User: The target is a glyoxalase-like domain-containing protein from Actinomycetes: MTDRLEAVHRSRLFGIFIDTPVAQAGSAASFWSAALGVPARPVAGEEQFTALDGAVPGLTVDVQAVDDAPRYHVDIETDDVPAEVARLTALGAEPVSRWLDCHTLRAPGGHLLCVVPVHSDQETFERLARTWP

The starting binder is a nanobody, numbered sequentially along its chain: QVKLEESGGGSVQAGGSLRLSCAASGHTPGLIAVGWFRQVPGKEREGVARIFPRFLSRWYADSVRDRFTISQDNAKNTVYLQMNSLKLEDTAIYYCTLRQRLYGGDVEPYDVWGQGTQVTVSS

Computed backbone of the complex, before any changes:
Amino acid sequence: MTDRLEAVHRSRLFGIFIDTPVAQAGSAASFWSAALGVPARPVAGEEQFTALDGAVPGLTVDVQAVDDAPRYHVDIETDDVPAEVARLTALGAEPVSRWLDCHTLRAPGGHLLCVVPVHSDQETFERLARTWP
Amino acid sequence: QVKLEESGGGSVQAGGSLRLSCAASGHTPGLIAVGWFRQVPGKEREGVARIFPRFLSRWYADSVRDRFTISQDNAKNTVYLQMNSLKLEDTAIYYCTLRQRLYGGDVEPYDVWGQGTQVTVSS
């Protein structure tokens, strides 16, 4: 038995966001709804988001209207934000911004990802998350 | 628990400018949007501008889109609303607000609010 415990935490891919310039967001939502065979649902109170419910079991997939260029970004949820940010930074992600407990990083290759506290219900998170180390 | 503190309201003549600030502190289980709603007494609150830090995007009501600019200072967890070319109809109480969850059924989507700051535009 070792004399020290390794710090452990869990994380998982929570969501994929299809960021689309505002002029094309409606047609993009229709396209992805048809392509994935799921309904497109406008999110109440946040009109730039259209949810693609059931596109991937356990994963949030949304079209987001944005003011700039089209892109994809992902959210990783975790029970230990500082530990997950450190892990991803050691793998080569670079910090972009932070707001309270929410961190935006840039992965190698240039894509954005966000590290956030657990947003899913406890059962879903525990079932789908990986443990680190 | 997250707290929001507004500042920067006041009186200004039409055509003038004001800058509102909203400082956030504490912890939130989620962060979808931070921004501003306004309310004229006797009317429903209306959204003004929001920033979505996790999604690197912004939203503006059509009535303010070319006149107001929302921005953030990540080091201070602060959101600013620069209000230019102010009109009489911009007179209202401006509330900083934060939305913690994107989905929530019949739960109020914006559930953290500041105390509000008065903006008065006169001719």
């Amino acid at each position: 038995m070792t004399d020290r415990l390794e710090a452990v935490h869990r994380s998982r891919l929570f969501g994929i966001f299809i960021d689309t310039p505002v002029a094309q967001a409606g047609s993009a939502a229709s396209f992805w709804s048809a392509a994935l065979g799921v309904p497109a649902r406008p999110v109440a109170g946040e009109e730039q988001f259209t949810a693609l419910d059931g596109a991937v079991p356990g994963l949030t997939v949304d079209v987001q209207a944005v003011d700039d260029a089209p892109r994809y970004h992902v959210d990783i949820e975790t029970d230990d934000v500082p530990a997950e940010v450190a892990r991803l930074t050691a793998l080569g992600a670079e910090p972009v911004s932070r707001w309270l407990d929410c961190h935006t990083l840039r992965a190698p290759g240039g894509h954005l990802l966000c590290v956030v506290p657990v947003h899913s219900d406890q059962e879903t998170f525990e079932r789908l998350a990986r443990t680190w180390p | 628990q997250v707290k929001l503190e507004e500042s920067g309201g006041g009186s200004v003549q039409a055509g003038g400018s004001l800058r509102l600030s909203c400082a956030a502190s504490g912890h939130t289980p989620g962060l979808i949007a931070v921004g501003w709603f306004r309310q004229v007494p006797g009317k429903e609150r209306e959204g003004v501008a929001r920033i979505f830090p996790r999604f690197l995007s912004r939203w503006y009501a059509d009535s303010v889109r070319d006149r107001f600019t929302i921005s953030q200072d990540n080091a201070k967890n602060t959101v600013y609303l620069q209000m230019n070319s102010l009109k009489l109809e911009d007179t209202a109480i401006y509330y900083c607000t934060l939305r913690q969850r994107l989905y929530g059924g019949d739960v109020e989507p914006y559930d953290v609010w500041g105390q509000g700051t008065q903006v008065t535009v006169s001719s």

How does it sit on the target?

Model: All structures and binding changes here are computed predictions, not laboratory measurements. The binder's Ala24, Leu31, Val34, Pro53, Gln72 and Val79 surround target Trp99. In CDR2, Arg54 forms a salt bridge with target Asp75, while Arg50 and CDR3's Arg99 both pair with target Glu46. This design is the first reference, the best so far against which a candidate is compared.

User: Binder Pro53 rests on target Trp99, and binder Gly104 has no steady partner. Does Pro53→Val with Gly104→Val weaken the interaction?

Model: Yes, it is predicted to, so the reference stays. The candidate cannot be placed reliably. Losing a rigid proline or a flexible glycine could reshape a loop, but neither can be singled out.

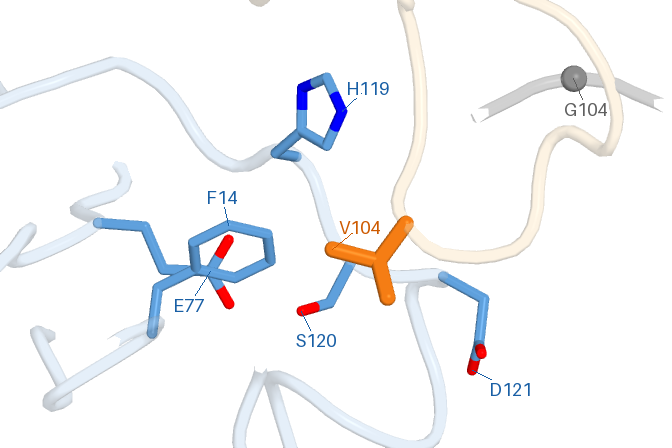
Gly104→Val overlaid on the reference pose, with the old residue gray, the new orange, and target residues including Phe14 and His119 blue. In every panel, a dashed line is a polar contact in that particular model; the discussion ignores those that don't recur across predictions.

User: Binder Pro29 grazes target Pro117 and Val118, while binder Arg99 bonds to target Glu46 and the Ala44 backbone. What would you expect Pro29→Ser with Arg99→Gln to do to binding?

Model: Probably weaken it greatly, and both are dropped. No dependable pose emerges. Neutral glutamine cannot keep the salt bridge, which may contribute.

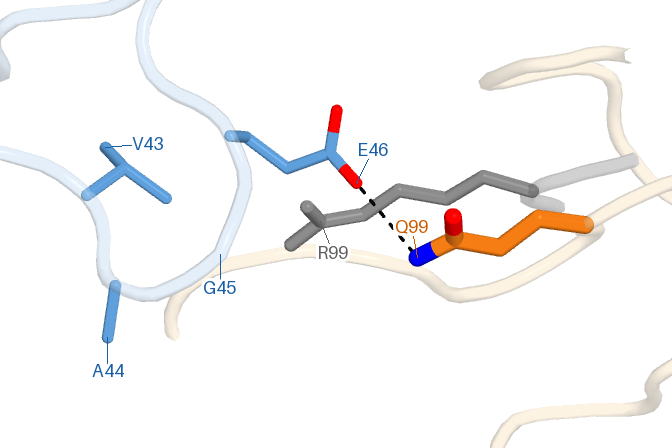
Arg99→Gln beside target Ala44, Gly45 and Glu46.

User: Binder Thr28 makes a backbone hydrogen bond to target Asp101. After Thr28→Val, again with Arg99→Gln, how well does the nanobody bind?

Model: Probably less well, so neither is kept. Val28 only brushes target Leu100 and Asp101, and Gln99 bonds to the target's Gly45 backbone. Binder Leu102 leaves target Val43, Glu46 and Phe49. The lost packing and salt bridge plausibly outweigh binder Tyr103's new backbone bond with target His119.

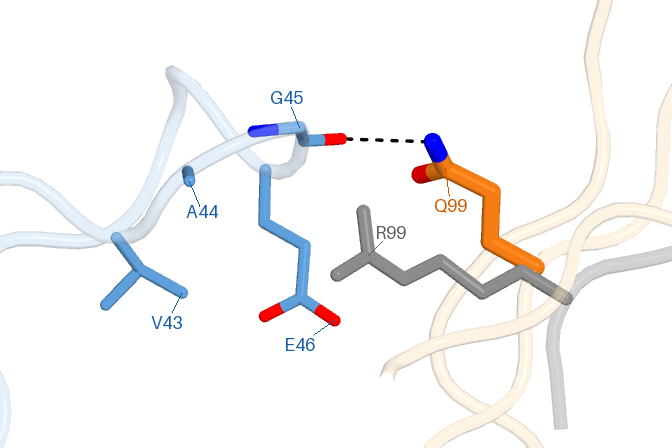
Arg99→Gln with the target stretch from Val43 to Glu46.

User: Binder Pro109 has no steady contact. Does Pro109→Val, together with Thr28→Val, weaken the interaction?

Model: No, the predicted interaction tightens, and this becomes the reference. Val28 lies against target Leu100, and Val109 against target Gly45. The pose shifts: binder Pro29 gains target Pro117 and His119, while binder Phe52 loses its packing. Added nonpolar contact may help, though neither valine is tested alone.

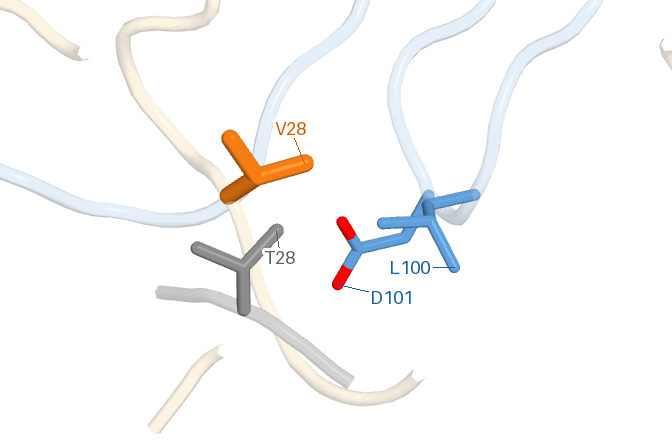
Thr28→Val next to target Leu100 and Asp101.

User: Binder Gly30 now skims target His119, and binder Phe55 leans on target His73. What should Gly30→Asp with Phe55→Thr do to binding?

Model: Probably weaken it sharply, so the reference stands. With no trustworthy pose, contacts cannot show which replacement is responsible.

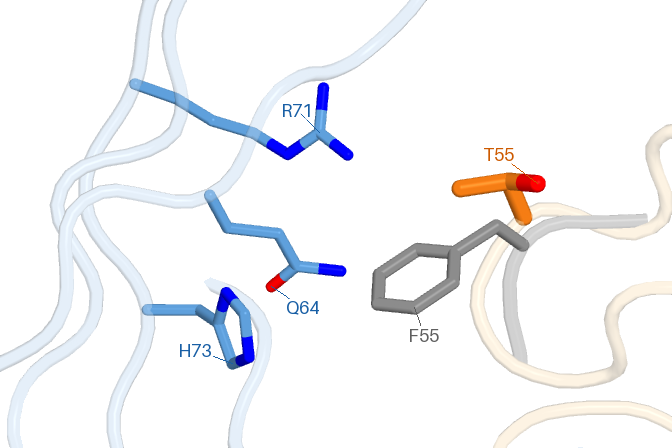
Phe55→Thr overlaid on the reference pose near target Gln64, Arg71 and His73.

User: Binder Leu31 touches target Trp99. Binder Arg101 lies across target Val43 and Phe49 and pairs with target Asp62. After Leu31→Phe and Arg101→Tyr, how well does it bind?

Model: Probably far less well, and both are discarded. Its placement is uncertain. Tyrosine lacks the charge that suits target Asp62, and phenylalanine may crowd the tryptophan.

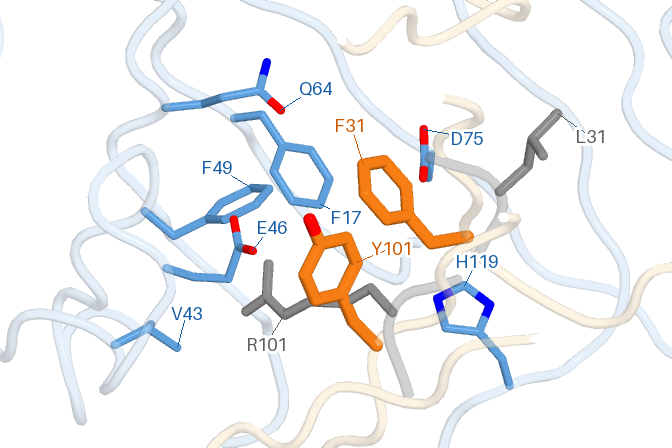
Arg101→Tyr and Leu31→Phe amid target residues including Val43, Phe49 and Asp75.

User: Binder Pro29 contacts target Pro117 and His119, and binder Val109 meets target Gly45. Does Pro29→Ser with Val109→Ala weaken the interaction?

Model: Yes, the predicted loss is large, so the reference holds. No clear binding arrangement appears. Both replacements remove nonpolar surface from contacts gained with the last improvement, a possible cause.

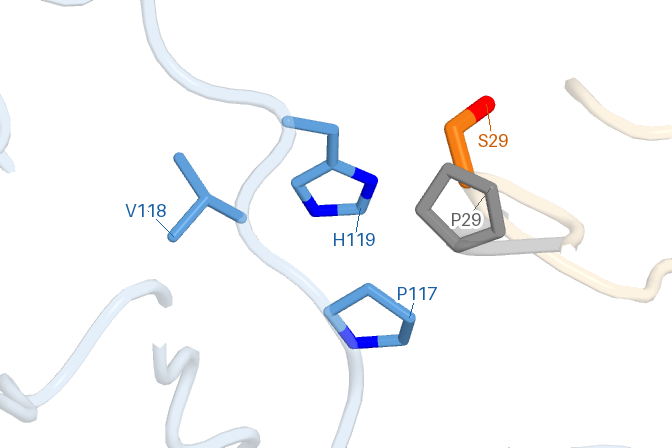
Pro29→Ser overlaid on the reference pose by target Pro117, Val118 and His119.

User: Binder Tyr103 nestles against target Phe14, Thr60 and His119. What would you expect from Tyr103→Met plus Val109→Asp, at the contact with target Gly45?

Model: Probably much weaker binding, and neither carries forward. The pose is unresolved, but methionine lacks tyrosine's flat ring, and aspartate might be repelled by nearby target Glu46.

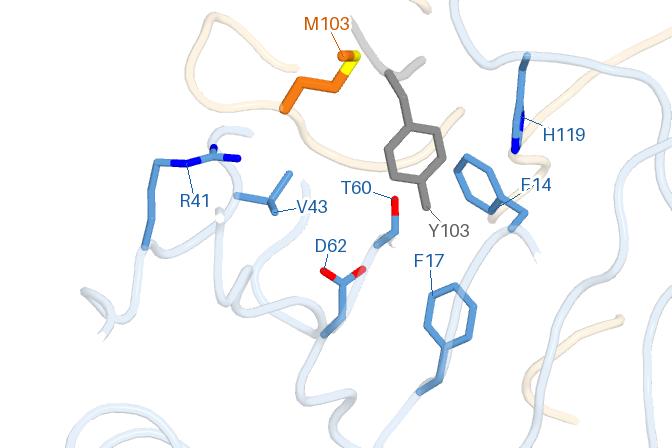
Tyr103→Met overlaid on the reference pose near target Phe14, Thr60 and His119.

User: Binder Gly26 just reaches target Leu100 and Asp101, and binder Pro53 still rests on target Trp99. After Gly26→Tyr and Pro53→Ala, how well does it bind?

Model: Probably much less well, leaving the reference unchanged. The candidate finds no convincing position. Altered loop shapes are conceivable, but the contacts offer no explanation.

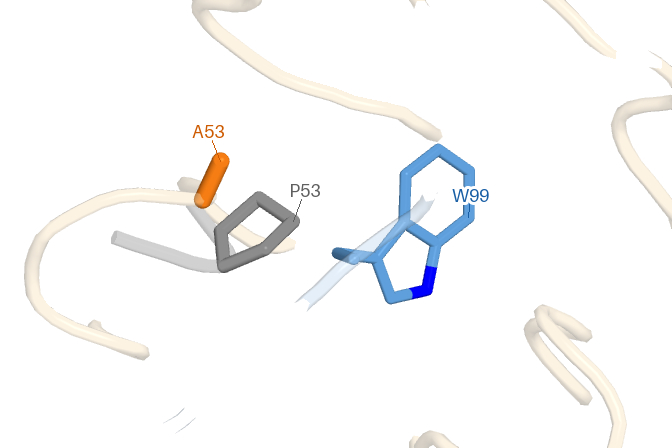
Pro53→Ala overlaid on the reference pose beside target Trp99.

User: Binder Val28 touches target Leu100, and binder Arg101 engages target Val43, Phe49 and Asp62. Does Val28→Thr with Arg101→Ser weaken the interaction?

Model: Yes, modelled binding falls steeply, and both are dropped. Thr28 regains its backbone bond to target Asp101, but Ser101 merely grazes target His119. The pose moves, restoring some of binder Phe52's packing and detaching binder Pro29. Serine has neither arginine's reach nor its charge, which likely matters, although the reversion may share the blame.

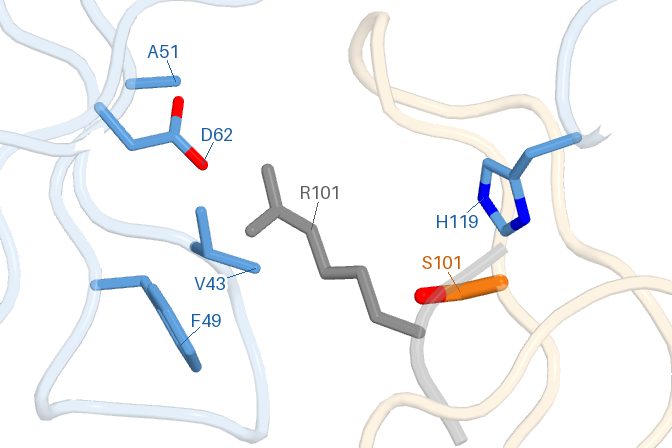
Arg101→Ser with target Val43, Phe49, Asp62 and His119.

User: Binder Arg50 pairs with target Glu46, and binder Tyr103 covers target Phe14, Thr60 and His119. What should Arg50→Pro with Tyr103→Glu do to binding?

Model: Probably weaken it severely, so the reference remains. There is no reliable pose to inspect. Proline removes a salt bridge and may distort the strand, while glutamate puts a charge where a ring was packed.

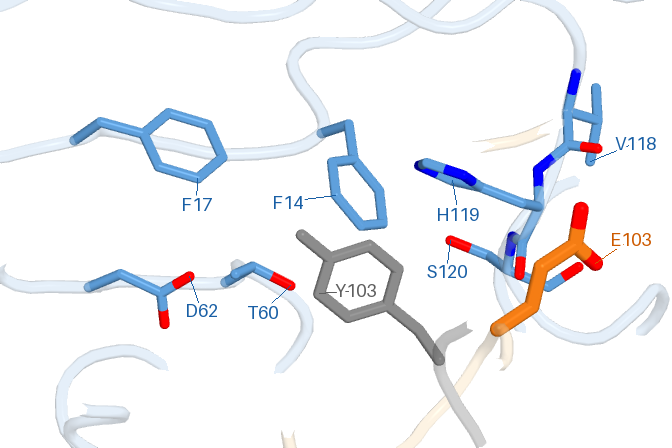
Tyr103→Glu overlaid on the reference pose near target Phe14, Thr60, Asp62 and His119.

User: Binder Arg54 pairs with target Asp75 and touches target Cys102 and Cys114, while binder Val107 has no steady partner. After Arg54→His and Val107→Asp, how well does it bind?

Model: Probably better, making this the reference. His54 keeps both cysteine contacts without the salt bridge. Asp107 settles against target Arg41 and Val43, forming a salt bridge with the arginine. Binder Asn74 reaches target Ser97, and binder Pro29 lets go. The new charge pair is a plausible reason, but its effect is not isolated.

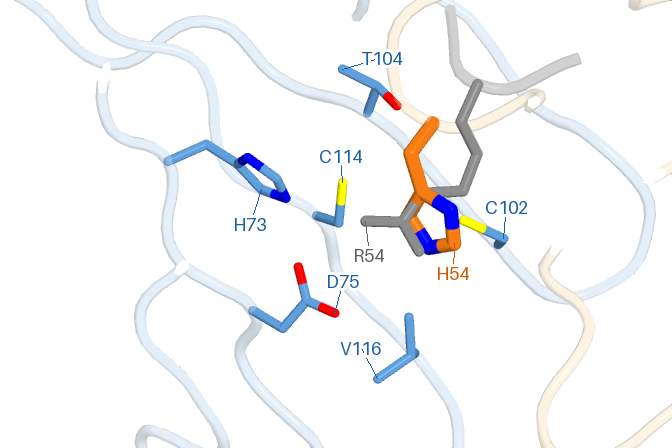
Arg54→His beside target Asp75, Cys102 and Cys114.

User: Binder Phe52 hardly reaches target Gln48, and binder Phe55 lies against target Arg71 and His73. Does Phe52→Asp with Phe55→Thr weaken the interaction?

Model: No, it is predicted to tighten, and both join the reference. Asp52 hydrogen-bonds to target Gln64, while Thr55 touches target Val66 and makes a backbone bond to target Arg71. Binder Ile32, Arg50 and Ser57 gain contacts with target Gln48, Glu46 and Val66, respectively. Smaller polar side chains may fit this partly polar surface more closely. Thr55 fared poorly alongside Asp30, so its context seems to matter.

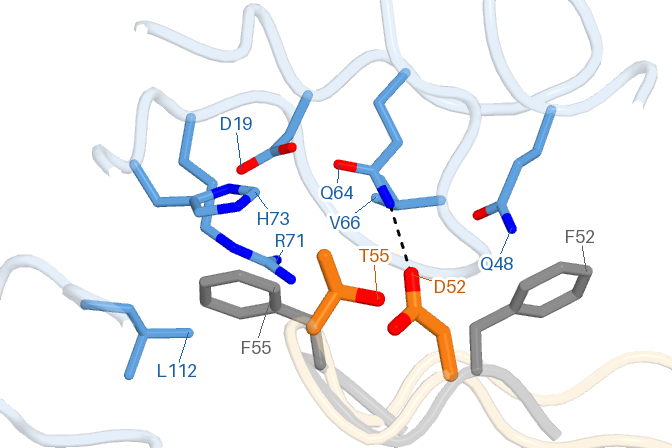
Phe55→Thr and Phe52→Asp near target Gln64, Val66, Arg71 and His73.

User: Neither Pro29 nor Gly104 of the binder now holds a steady contact. What would you expect Pro29→Ser with Gly104→Val to do, if anything?

Model: Probably weaken binding greatly, so neither is kept. The pose is uncertain, and direct contacts do not explain the loss. Both candidates containing Val104 fare poorly, suggesting that CDR3 may need glycine's flexibility or small size there.

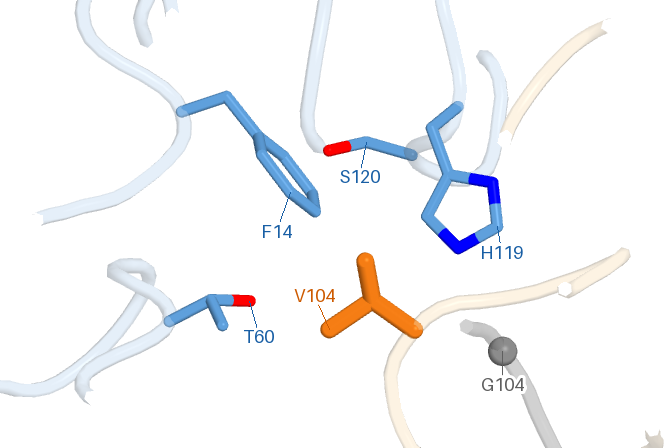
Gly104→Val near target Phe14, Thr60, His119 and Ser120.

User: Binder Ser57 touches target Val66 and hydrogen-bonds to target Asp67. Binder Arg99 holds target Glu46 and the Gly45 backbone. After Ser57→Thr and Arg99→Gln, how well does it bind?

Model: Probably less well, and the reference stays. Thr57 meets target Asp68 instead, and Gln99 has no lasting partner. Despite new contacts elsewhere in CDR2, binder Ile32 and Arg50 lose their hold around target Glu46. Every candidate with Gln99 loses ground, which points to a need for positive charge, though each carries another replacement.

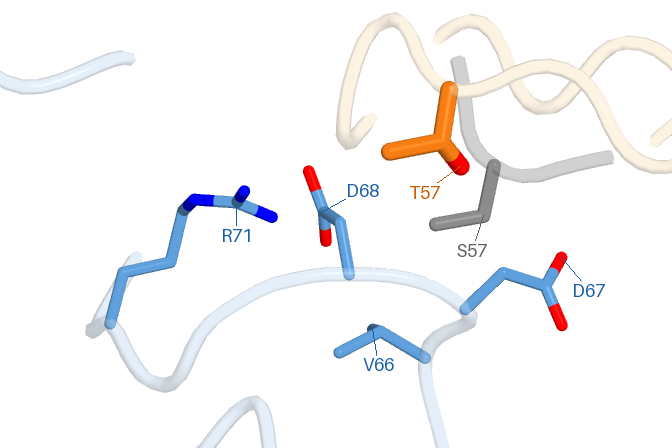
Ser57→Thr beside target Val66, Asp67 and Asp68.

User: Binder Leu98 brushes target Trp99. Binder Arg101 still engages target Val43, Phe49 and Asp62, but sits near the like charge of target Arg41. Does Leu98→Tyr with Arg101→His weaken the interaction?

Model: Yes, a large weakening is predicted, and both are discarded. The binder cannot be positioned with confidence. Histidine, shorter and mostly neutral, probably cannot preserve the salt bridge, a shortcoming shared with tyrosine and serine. The bulk of Tyr98 could also hurt.

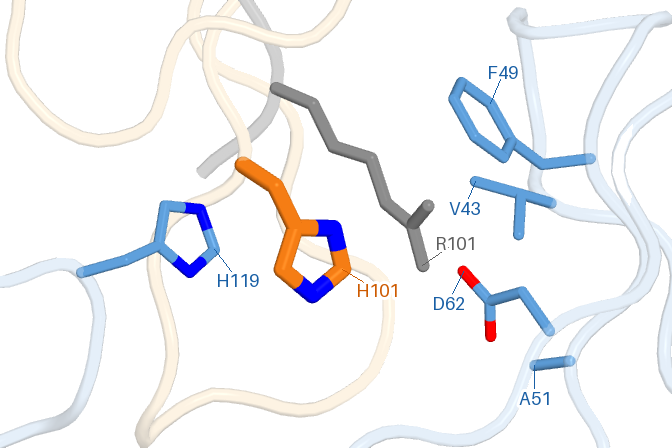
Arg101→His with target Val43, Phe49 and Asp62.

User: Binder Pro53 now touches target Cys102 and makes a backbone bond to target Thr104, while binder Pro29 remains free. What should Pro29→Ser with Pro53→Val do to binding?

Model: Probably nothing much, so the reference is retained. Ser29 skims target His119, and Val53 keeps the backbone bond while meeting target Trp99. Binder Arg50 switches from target Glu46 to Asp67, one of several gains and losses that may cancel. Neither proline appears essential here, so their earlier results may reflect the accompanying replacements or a different reference.

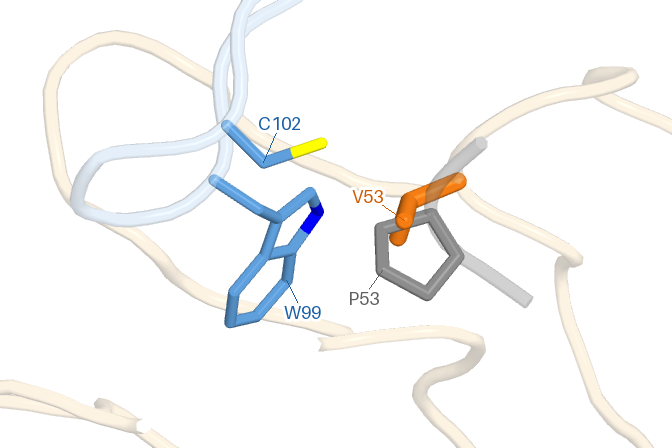
Pro53→Val beside target Trp99 and Cys102.

User: Which design comes out best overall?

Model: The one carrying Thr28→Val, Phe52→Asp, Arg54→His, Phe55→Thr, Val107→Asp and Pro109→Val. Its interface is modelled with confidence, and it is predicted to bind far better than the start.

Its sequence is: QVKLEESGGGSVQAGGSLRLSCAASGHVPGLIAVGWFRQVPGKEREGVARIDPHTLSRWYADSVRDRFTISQDNAKNTVYLQMNSLKLEDTAIYYCTLRQRLYGGDDEVYDVWGQGTQVTVSS

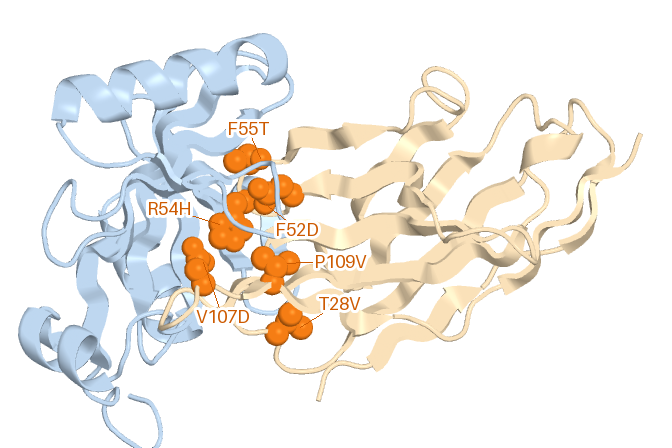
The final complex, with the target pale blue, the binder pale orange, and side chains that differ from the start as orange spheres.

User: What does this target want from a binder?

Model: The predictions favor a largely nonpolar cradle for target Trp99 and Leu100, supplied by binder Ala24, Val28, Leu31, Val34 and Val79. They also favor matched charges: binder Arg50 and Arg99 at target Glu46, binder Arg101 at target Asp62, and binder Asp107 at target Arg41.

In CDR2, they favor compact polar residues, with Asp52, His54, Thr55 and Ser57 hydrogen-bonding to target Gln64, Asp75, Arg71 and Asp67, respectively. In CDR3, they favor an aromatic ring at 103 against target Phe14 and His119, and valine at 109 against target Gly45.

They argue against removing the charge from binder Arg99 or Arg101, putting acids at binder positions 103 or 109, and replacing binder Gly104 with a branched residue. Because every candidate changes two positions, each single-residue preference remains an inference.